Side-chain requirements of a minibinder against a Streptomyces CGA synthase-related protein

The starting design is an 80-residue minibinder that lays two helices against a CGA synthase-related protein from Streptomyces. Every structure and outcome described here is a computational prediction, and none comes from an experiment.

Target sequence: MAVLSRCTEDPGAPARGHVLLVDEPRLLDASTARRRIAGHLTELDVSYPTAPSTPDVALVCDAPEAAARLSGQGVPVVYLHCRHRATELPAVPAVTRLVQRPDWLSERPTSSQQPLNAVQLLAPRRLTRNRSRSGCLVLVSAYEADDAERADFTDTFLRPAAAEAVHRTGHCDVVCDTGFTAVRKALGPVAGVRVHRAADVDFDALHAAAETFLASPTLTAVSLAWARNAPLTLLPPLGPDQRDLADRLRRLVPIEVAEDARRPAVWTPHPGPWGPLEPDDDDRREAQRIARRVRQLALVPTAF

Starting binder sequence: MEELLKEERLYEAKIRQLKAVIFILKANYDEAEKMEDKDEKSETLDNIAADIKFFKKELQKSERDLAAVRKAIAEERAKQ

This is the structural model for those sequences.
């Protein structure tokens, strides 16, 4: 950063930007976006909402009430709509509003407020998979489902799918954003299955190590497979936004939704489904670009 | 009327923040032109230029929105 942005009220110390990171922790796409951008916020002081702070800038991922509060306090907000929405995006006060929406996925972008800046899918930092891969990763987003829907999905699809994954690949890691305790309890009888909270595990590393990948129709799942040019099988959608995304993906690329985990097609996905949509190097740098812009705002001197 | 005045203040703050970041980016561009490593210099200048362009677009949009809010305020006052 240039010297001119280093104005400080403590004359003996260099200026450091302070970034507050806010997400919705039970929403896979929001926590993923926060983490991927945070990994590029080097040389800044980073804080989270668990403690009082007076930040220079806030990155707010799918948390509109936090954005409104911070904007009202005079904090510059970079707001990111992280998840796929079938419906119009809500208005949010922010210095800039970004939406994770690659051109090839966008159908009819709409905003009831300010023009939105569409950004690319946020790629993982590591763009390759391990040479030797084993087991299955199942990435579940149940944020949009209520308790009954989650229980039904867990009992009728997820548990049989995890058992089949162990049978076919040797072991299964199940990662979930919502309902972890209930999922772990329901899957406990299935030998070879480990259940993780999305917030507590490096599922980008699990994906790199996995032979097979099944995932809820989410931008997180798409970003992993797309950025790494890897196969993807979709889990049955949980909610209208997931259903809409699954429908769009099926029209664009040879990706299937697993209706029955015992079907061989679930376990033999198209090996390179992204074809004409394969990302270039610039497509894979969106998290870096967003972080750079957050840094720019964090280092601007406070007006008197 | 109260909501319009609040909106006006939010846009005014946003515009100040955008003008400040653009000013600093222009100064950073001039400083980066002094770099010795040609590859690092080129990448740095490209990034700064892209960020200036990005924030200028945000500023232009915000100025239009503020003008619209101020017009609405003036219209509301004229109803007196």

The binder's first helix runs mainly along target loops. Its Lys14 and Gln17 form hydrogen bonds to the target backbone, while its Leu18, Val21, Ile24 and Leu25 supply nonpolar packing. The second helix sets Asp51 against target Arg292 and Arg293, and spreads Phe54, Phe55 and Glu58 over a surface where a target helix meets neighbouring strands. Each round mutates the incumbent, the best binder design so far.

The first round changes leucine 18 to lysine, replacing a side chain that rests on Val95 in a target loop. The variant ranks far lower than the starting design, and no reliable binding pose emerges. A charged group is probably a poor neighbour for the nonpolar valine.

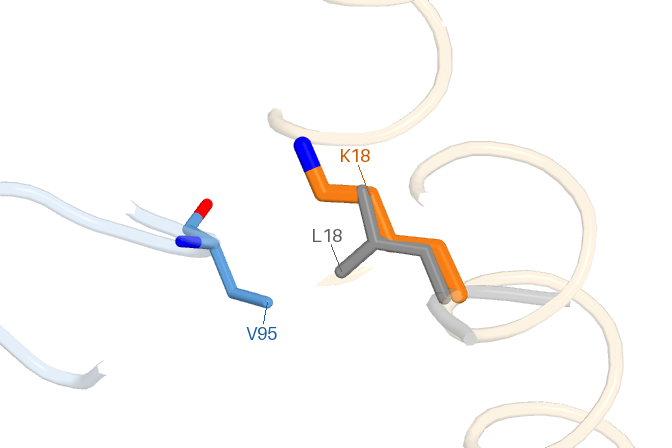
Leucine 18 to lysine beside target Val95, overlaid on the earlier pose, with the old side chain in gray, the new one in orange and the target residue in blue. Dashes in these pictures mark polar contacts in a single prediction; the text follows the consensus of the predictions, so the two can differ.

Round two mutates isoleucine 24 to phenylalanine and aspartate 51 to isoleucine. The binder's Ile24 touches target Pro301, and its Asp51 forms salt bridges with target Arg292 and Arg293. Predicted affinity is much lower, and the binder cannot be placed with confidence. Lost charge pairing is a plausible cause, though the bulkier ring at position 24 may also contribute.

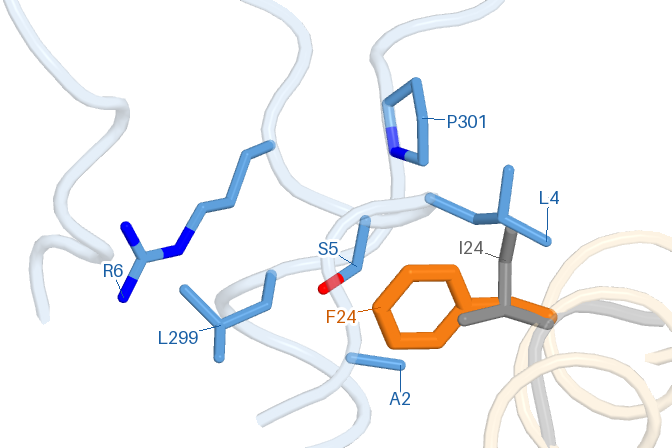
Isoleucine 24 to phenylalanine, overlaid on the earlier pose near target Leu4, Leu299 and Pro301.

Round three pairs glutamine 17 to asparagine with lysine 57 to leucine. The glutamine hydrogen bonds to the backbone of target Gly74 and lies against target Pro76, whereas the lysine, on the second helix, has no lasting partner. This design ranks far below the incumbent and yields no dependable pose. Asparagine is one carbon shorter and may fail to reach the loop, but the two mutations are not separated here.

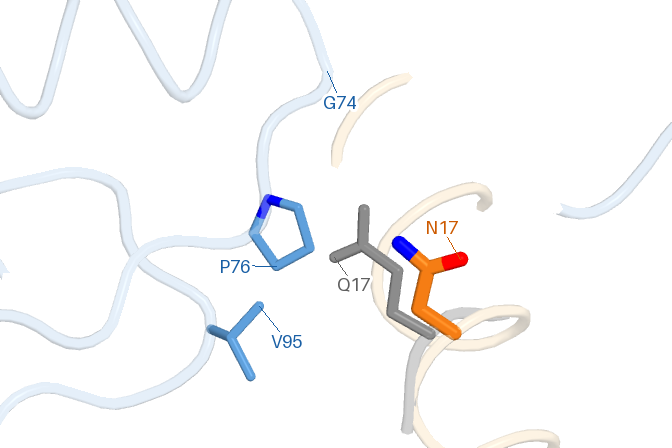
Glutamine 17 to asparagine, overlaid on the earlier pose with target Gly74, Pro76 and Val95.

In round four the mutation is alanine 20 to glycine, at a first-helix position that only grazes target Val300. Predicted affinity is higher, and the variant becomes the incumbent. Glycine makes equally little contact, but the binder shifts: its Gln17 gains a hydrogen bond to the backbone of target Leu297 and packs against that residue and target Thr302, while its Leu18 leaves target Val95. Removing the methyl group may let the helix settle differently, outweighing glycine's usual cost to helix stability.

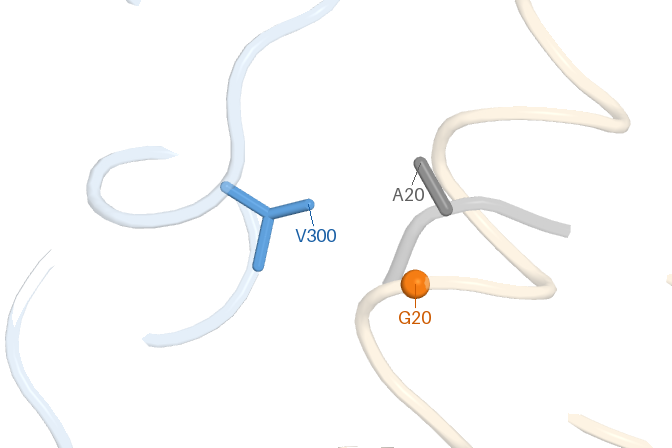
Alanine 20 to glycine beside target Val300.

Round five changes isoleucine 24 to asparagine and lysine 57 to leucine. In the shifted pose, the isoleucine just brushes target Val300 and the lysine hydrogen bonds to target Asn117. The pair ranks higher and is carried forward with Gly20. The binder's Asn24 still only brushes the valine, and its Leu57 has no steady contact, so the contacts do not explain the gain. That Leu57 is tolerated here does suggest that shortening Gln17 caused the loss in round three.

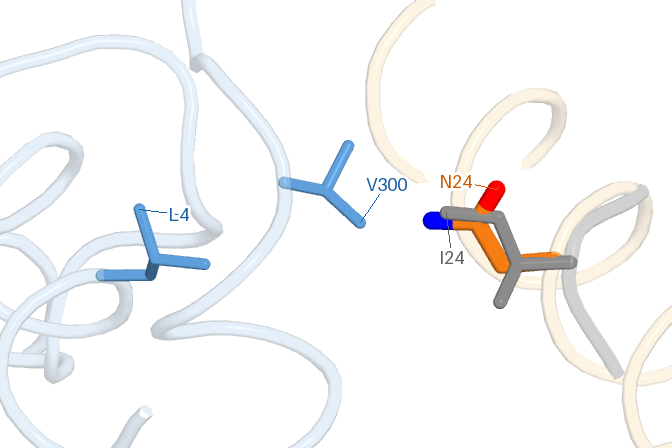
Isoleucine 24 to asparagine near target Leu4 and Val300.

Round six combines arginine 16 to tryptophan with glutamate 43 to arginine. The binder's Arg16 has no consistent contact, while its Glu43, on the second helix, forms a salt bridge with target Arg285. Predicted affinity is lower, and the incumbent stands. The tryptophan lies against target Ala303, but the salt bridge is gone. Placing one arginine near another may cost more than the new packing returns.

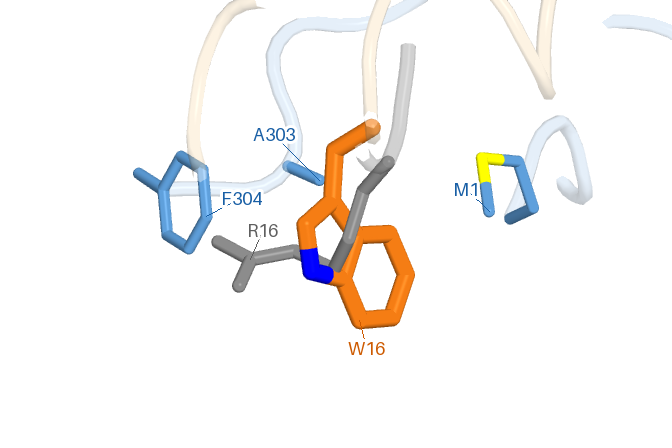
Arginine 16 to tryptophan with target Met1, Ala303 and Phe304.

Round seven mutates valine 21 to methionine, where the first helix meets target Gln296, Leu297 and Val300. The result ranks far lower, with no trustworthy model of the complex. The site appears to suit a compact side chain, and the longer methionine may crowd it.

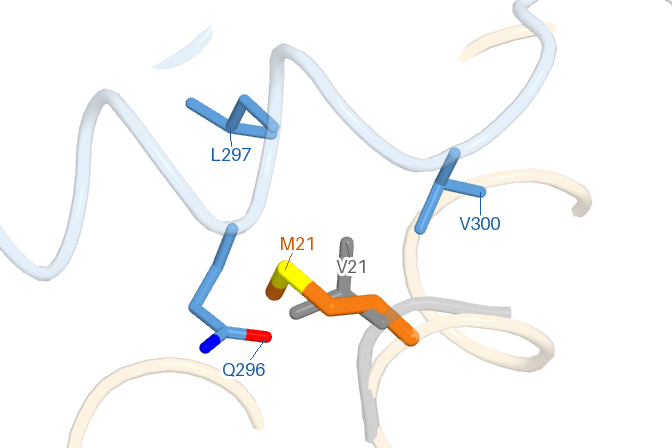
Valine 21 to methionine, overlaid on the earlier pose among target Gln296, Leu297 and Val300.

The mutations of round eight are phenylalanine 54 to valine and phenylalanine 55 to tryptophan. The first ring covers target Thr96, Leu98, Asn117 and Arg293, and the second lies on target Arg293, Gln296 and Leu297. Together the mutations lower predicted affinity. The valine scarcely reaches target Arg293, although the tryptophan packs against target Thr96, Arg293 and Leu297 and hydrogen bonds to Gln296. The pose also moves: binder Lys14 loses its bond to the target Val95 backbone, and binder Gln17 trades its bond to target Leu297 for one to Gly74. The larger ring at position 55 seems not to make up for these losses.

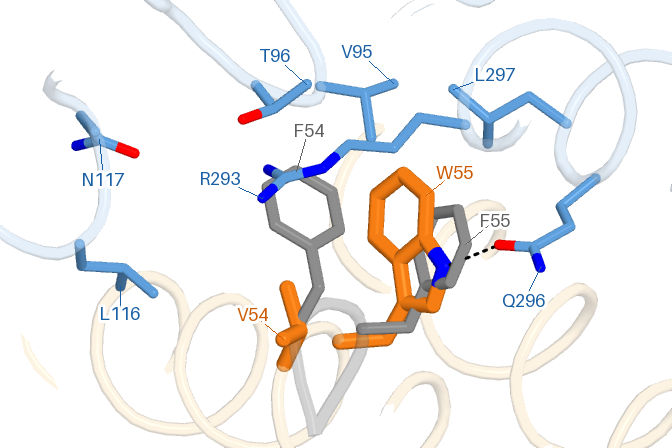
Phenylalanine 54 to valine and phenylalanine 55 to tryptophan with target Thr96, Asn117, Arg293, Gln296 and Leu297.

Round nine changes phenylalanine 54 to threonine and glutamate 58 to alanine. Both original residues touch Thr96 and Asn117 on the target's strands, the ring by packing and the glutamate through hydrogen bonds. The variant ranks far below the incumbent. Threonine keeps only the contact with target Arg293, alanine touches target Val95, and binder Lys14 loses its bonds to the backbone of target Ala94 and Val95. The smaller side chains probably release the strands and loosen the hold on the adjoining loop.

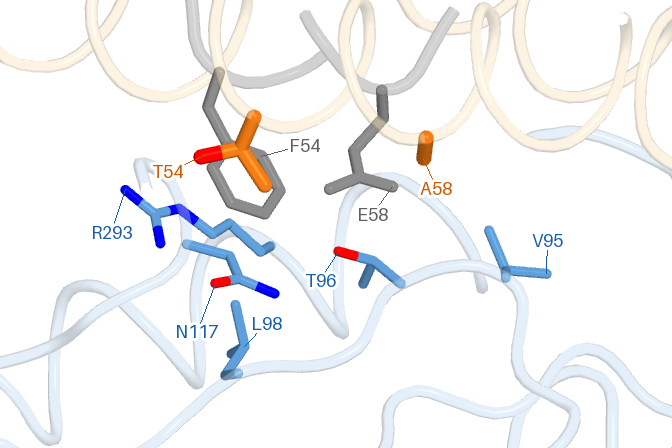
Phenylalanine 54 to threonine and glutamate 58 to alanine with target Val95, Thr96, Leu98, Asn117 and Arg293.

Round ten returns to the two rings that flank target Arg293, with phenylalanine 54 to tryptophan and phenylalanine 55 to histidine. Predicted affinity is far lower, and the pose is uncertain. Aromatic character alone is apparently insufficient, perhaps because tryptophan is too large at position 54 or histidine too polar beside target Leu297.

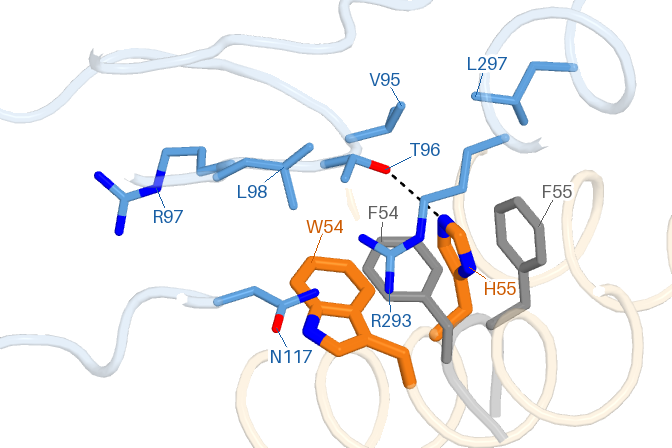
Phenylalanine 54 to tryptophan and phenylalanine 55 to histidine with target Thr96, Leu98, Asn117, Arg293 and Leu297.

Round eleven mutates arginine 16 to lysine and glutamate 58 to lysine. The arginine has no regular partner, and the glutamate bonds to target Thr96 and Asn117. The design ranks much lower and cannot be positioned reliably. Since the change at position 16 is conservative, the likelier cause is at position 58, where lysine reverses the charge and cannot accept hydrogen bonds as glutamate does.

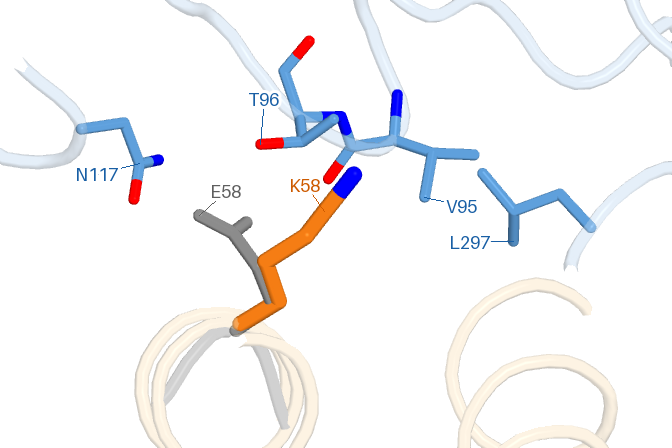
Glutamate 58 to lysine, overlaid on the earlier pose with target Val95, Thr96, Asn117 and Leu297.

Round twelve joins glutamate 7 to alanine with glutamate 58 to glutamine. The binder's Glu7, early in the first helix, makes no steady contact, while its Glu58 holds target Thr96 and Asn117. Predicted affinity is higher, and both mutations enter the incumbent. The alanine and binder Leu10 now rest on target Pro93, and binder Lys6 hydrogen bonds to the backbone of target Gly72. The glutamine keeps the bond to target Asn117 and touches Thr96 without bonding to it. Packing is lost between binder Lys14 and target Val95, and between binder Phe54 and target Thr96. A small nonpolar residue may let the first helix approach the proline, but either mutation could account for the gain.

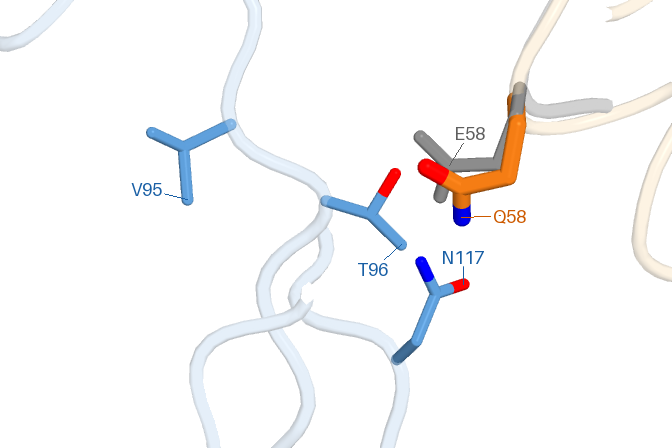
Glutamate 58 to glutamine with target Val95, Thr96 and Asn117.

Round thirteen changes glutamine 58 to asparagine, shortening the side chain that meets target Thr96 and Asn117. It ranks far lower. Asparagine keeps both contacts, but the binder moves, so that its Lys6 leaves target Gly72 and its Ala7 leaves target Pro93. Some starting contacts return, including binder Leu10 on target Ser71. The shorter amide may hold its partners only by drawing the binder out of position.

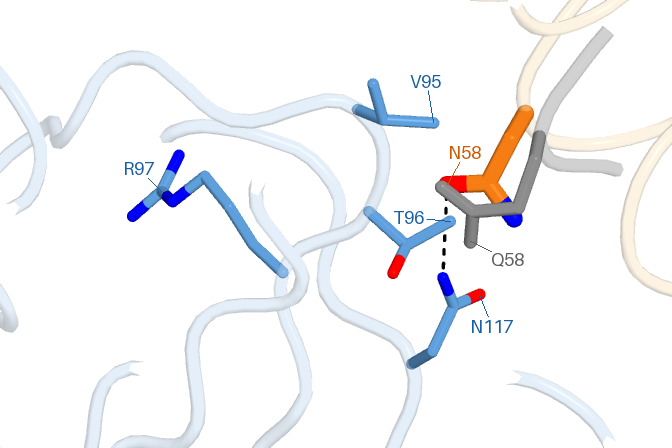
Glutamine 58 to asparagine with target Val95, Thr96, Arg97 and Asn117.

In round fourteen the mutation is valine 21 to threonine, at the site formed by target Gln296, Leu297 and Val300. Predicted affinity is much lower. Threonine retains only the contact with target Gln296. Because it is close to valine in shape, the likely fault is its hydroxyl, a poor match for the target's leucine and valine. With round seven, this suggests that both size and polarity matter here.

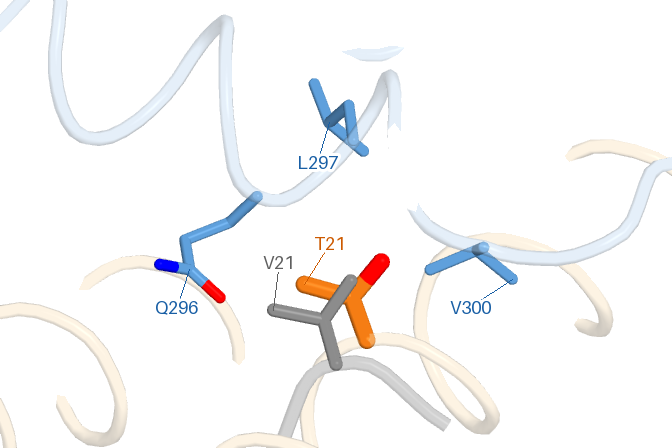
Valine 21 to threonine among target Gln296, Leu297 and Val300.

Round fifteen pairs glutamate 43 to alanine with phenylalanine 54 to isoleucine. The glutamate bridges to target Arg285, and the ring covers target Leu98, Asn117 and Arg293. This variant ranks far lower, without a convincing pose. Alanine cannot form the salt bridge, and isoleucine probably lacks the ring's reach, although their separate costs are unknown.

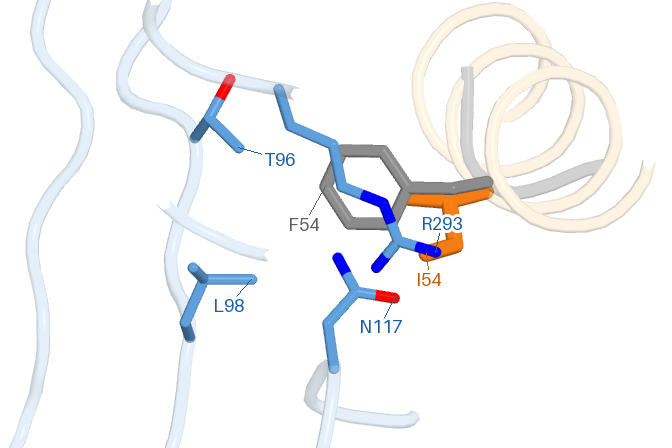
Phenylalanine 54 to isoleucine, overlaid on the earlier pose with target Thr96, Leu98, Asn117 and Arg293.

Round sixteen mutates aspartate 51 to serine, replacing the acidic partner of target Arg292 and Arg293. Predicted affinity is far lower, and no well-defined complex results. Serine is small and polar but uncharged, so this single mutation points to a need for negative charge, in agreement with round two.

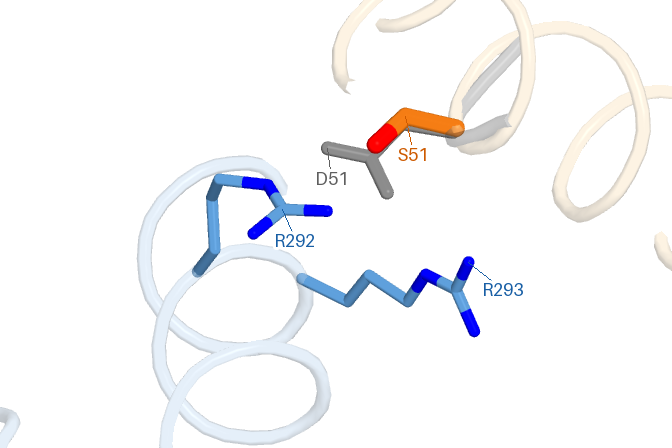
Aspartate 51 to serine, overlaid on the earlier pose beside target Arg292 and Arg293.

The best design overall is the incumbent from round twelve, which ranks far higher than the start and has a confidently predicted interface. It carries glutamate 7 to alanine, alanine 20 to glycine, isoleucine 24 to asparagine, lysine 57 to leucine and glutamate 58 to glutamine.

Final binder sequence: MEELLKAERLYEAKIRQLKGVIFNLKANYDEAEKMEDKDEKSETLDNIAADIKFFKLQLQKSERDLAAVRKAIAEERAKQ

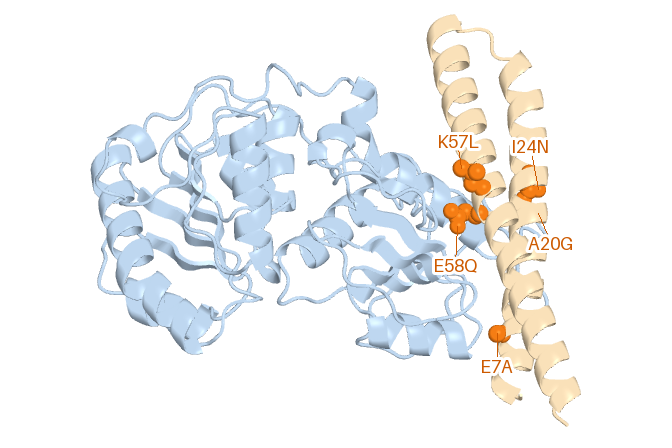
The final complex, with the target in pale blue, the binder in pale orange and the side chains that differ from the start as orange spheres.

On the binder's first helix, the predictions favor long polar side chains that reach the target's backbone: Lys6 to target Gly72, Tyr11 to target Ala94, Lys14 to target Ala94 and Val95, and Gln17 to target Leu297 and Val300. They also favor glycine at position 20 and a compact, nonpolar valine at position 21. Alanine at position 7 fits against target Pro93, though its benefit, like those of binder Asn24, Leu57 and Gln58, is seen only in combination.

On the second helix, the predictions favor an acidic residue at position 51 for target Arg292 and Arg293, and probably another at position 43 for target Arg285. They prefer phenylalanines at positions 54 and 55 around target Arg293, on the evidence of paired mutations, and a hydrogen-bond acceptor of glutamine's length at position 58 for target Asn117. The changes to avoid, by the same predictions, are lysine at position 18, a longer or more polar residue at 21, loss of charge at 51 and a shorter side chain at 58. Shortening Gln17, replacing Phe54 or placing a positive charge at 43 or 58 also appears unfavorable, with less certainty.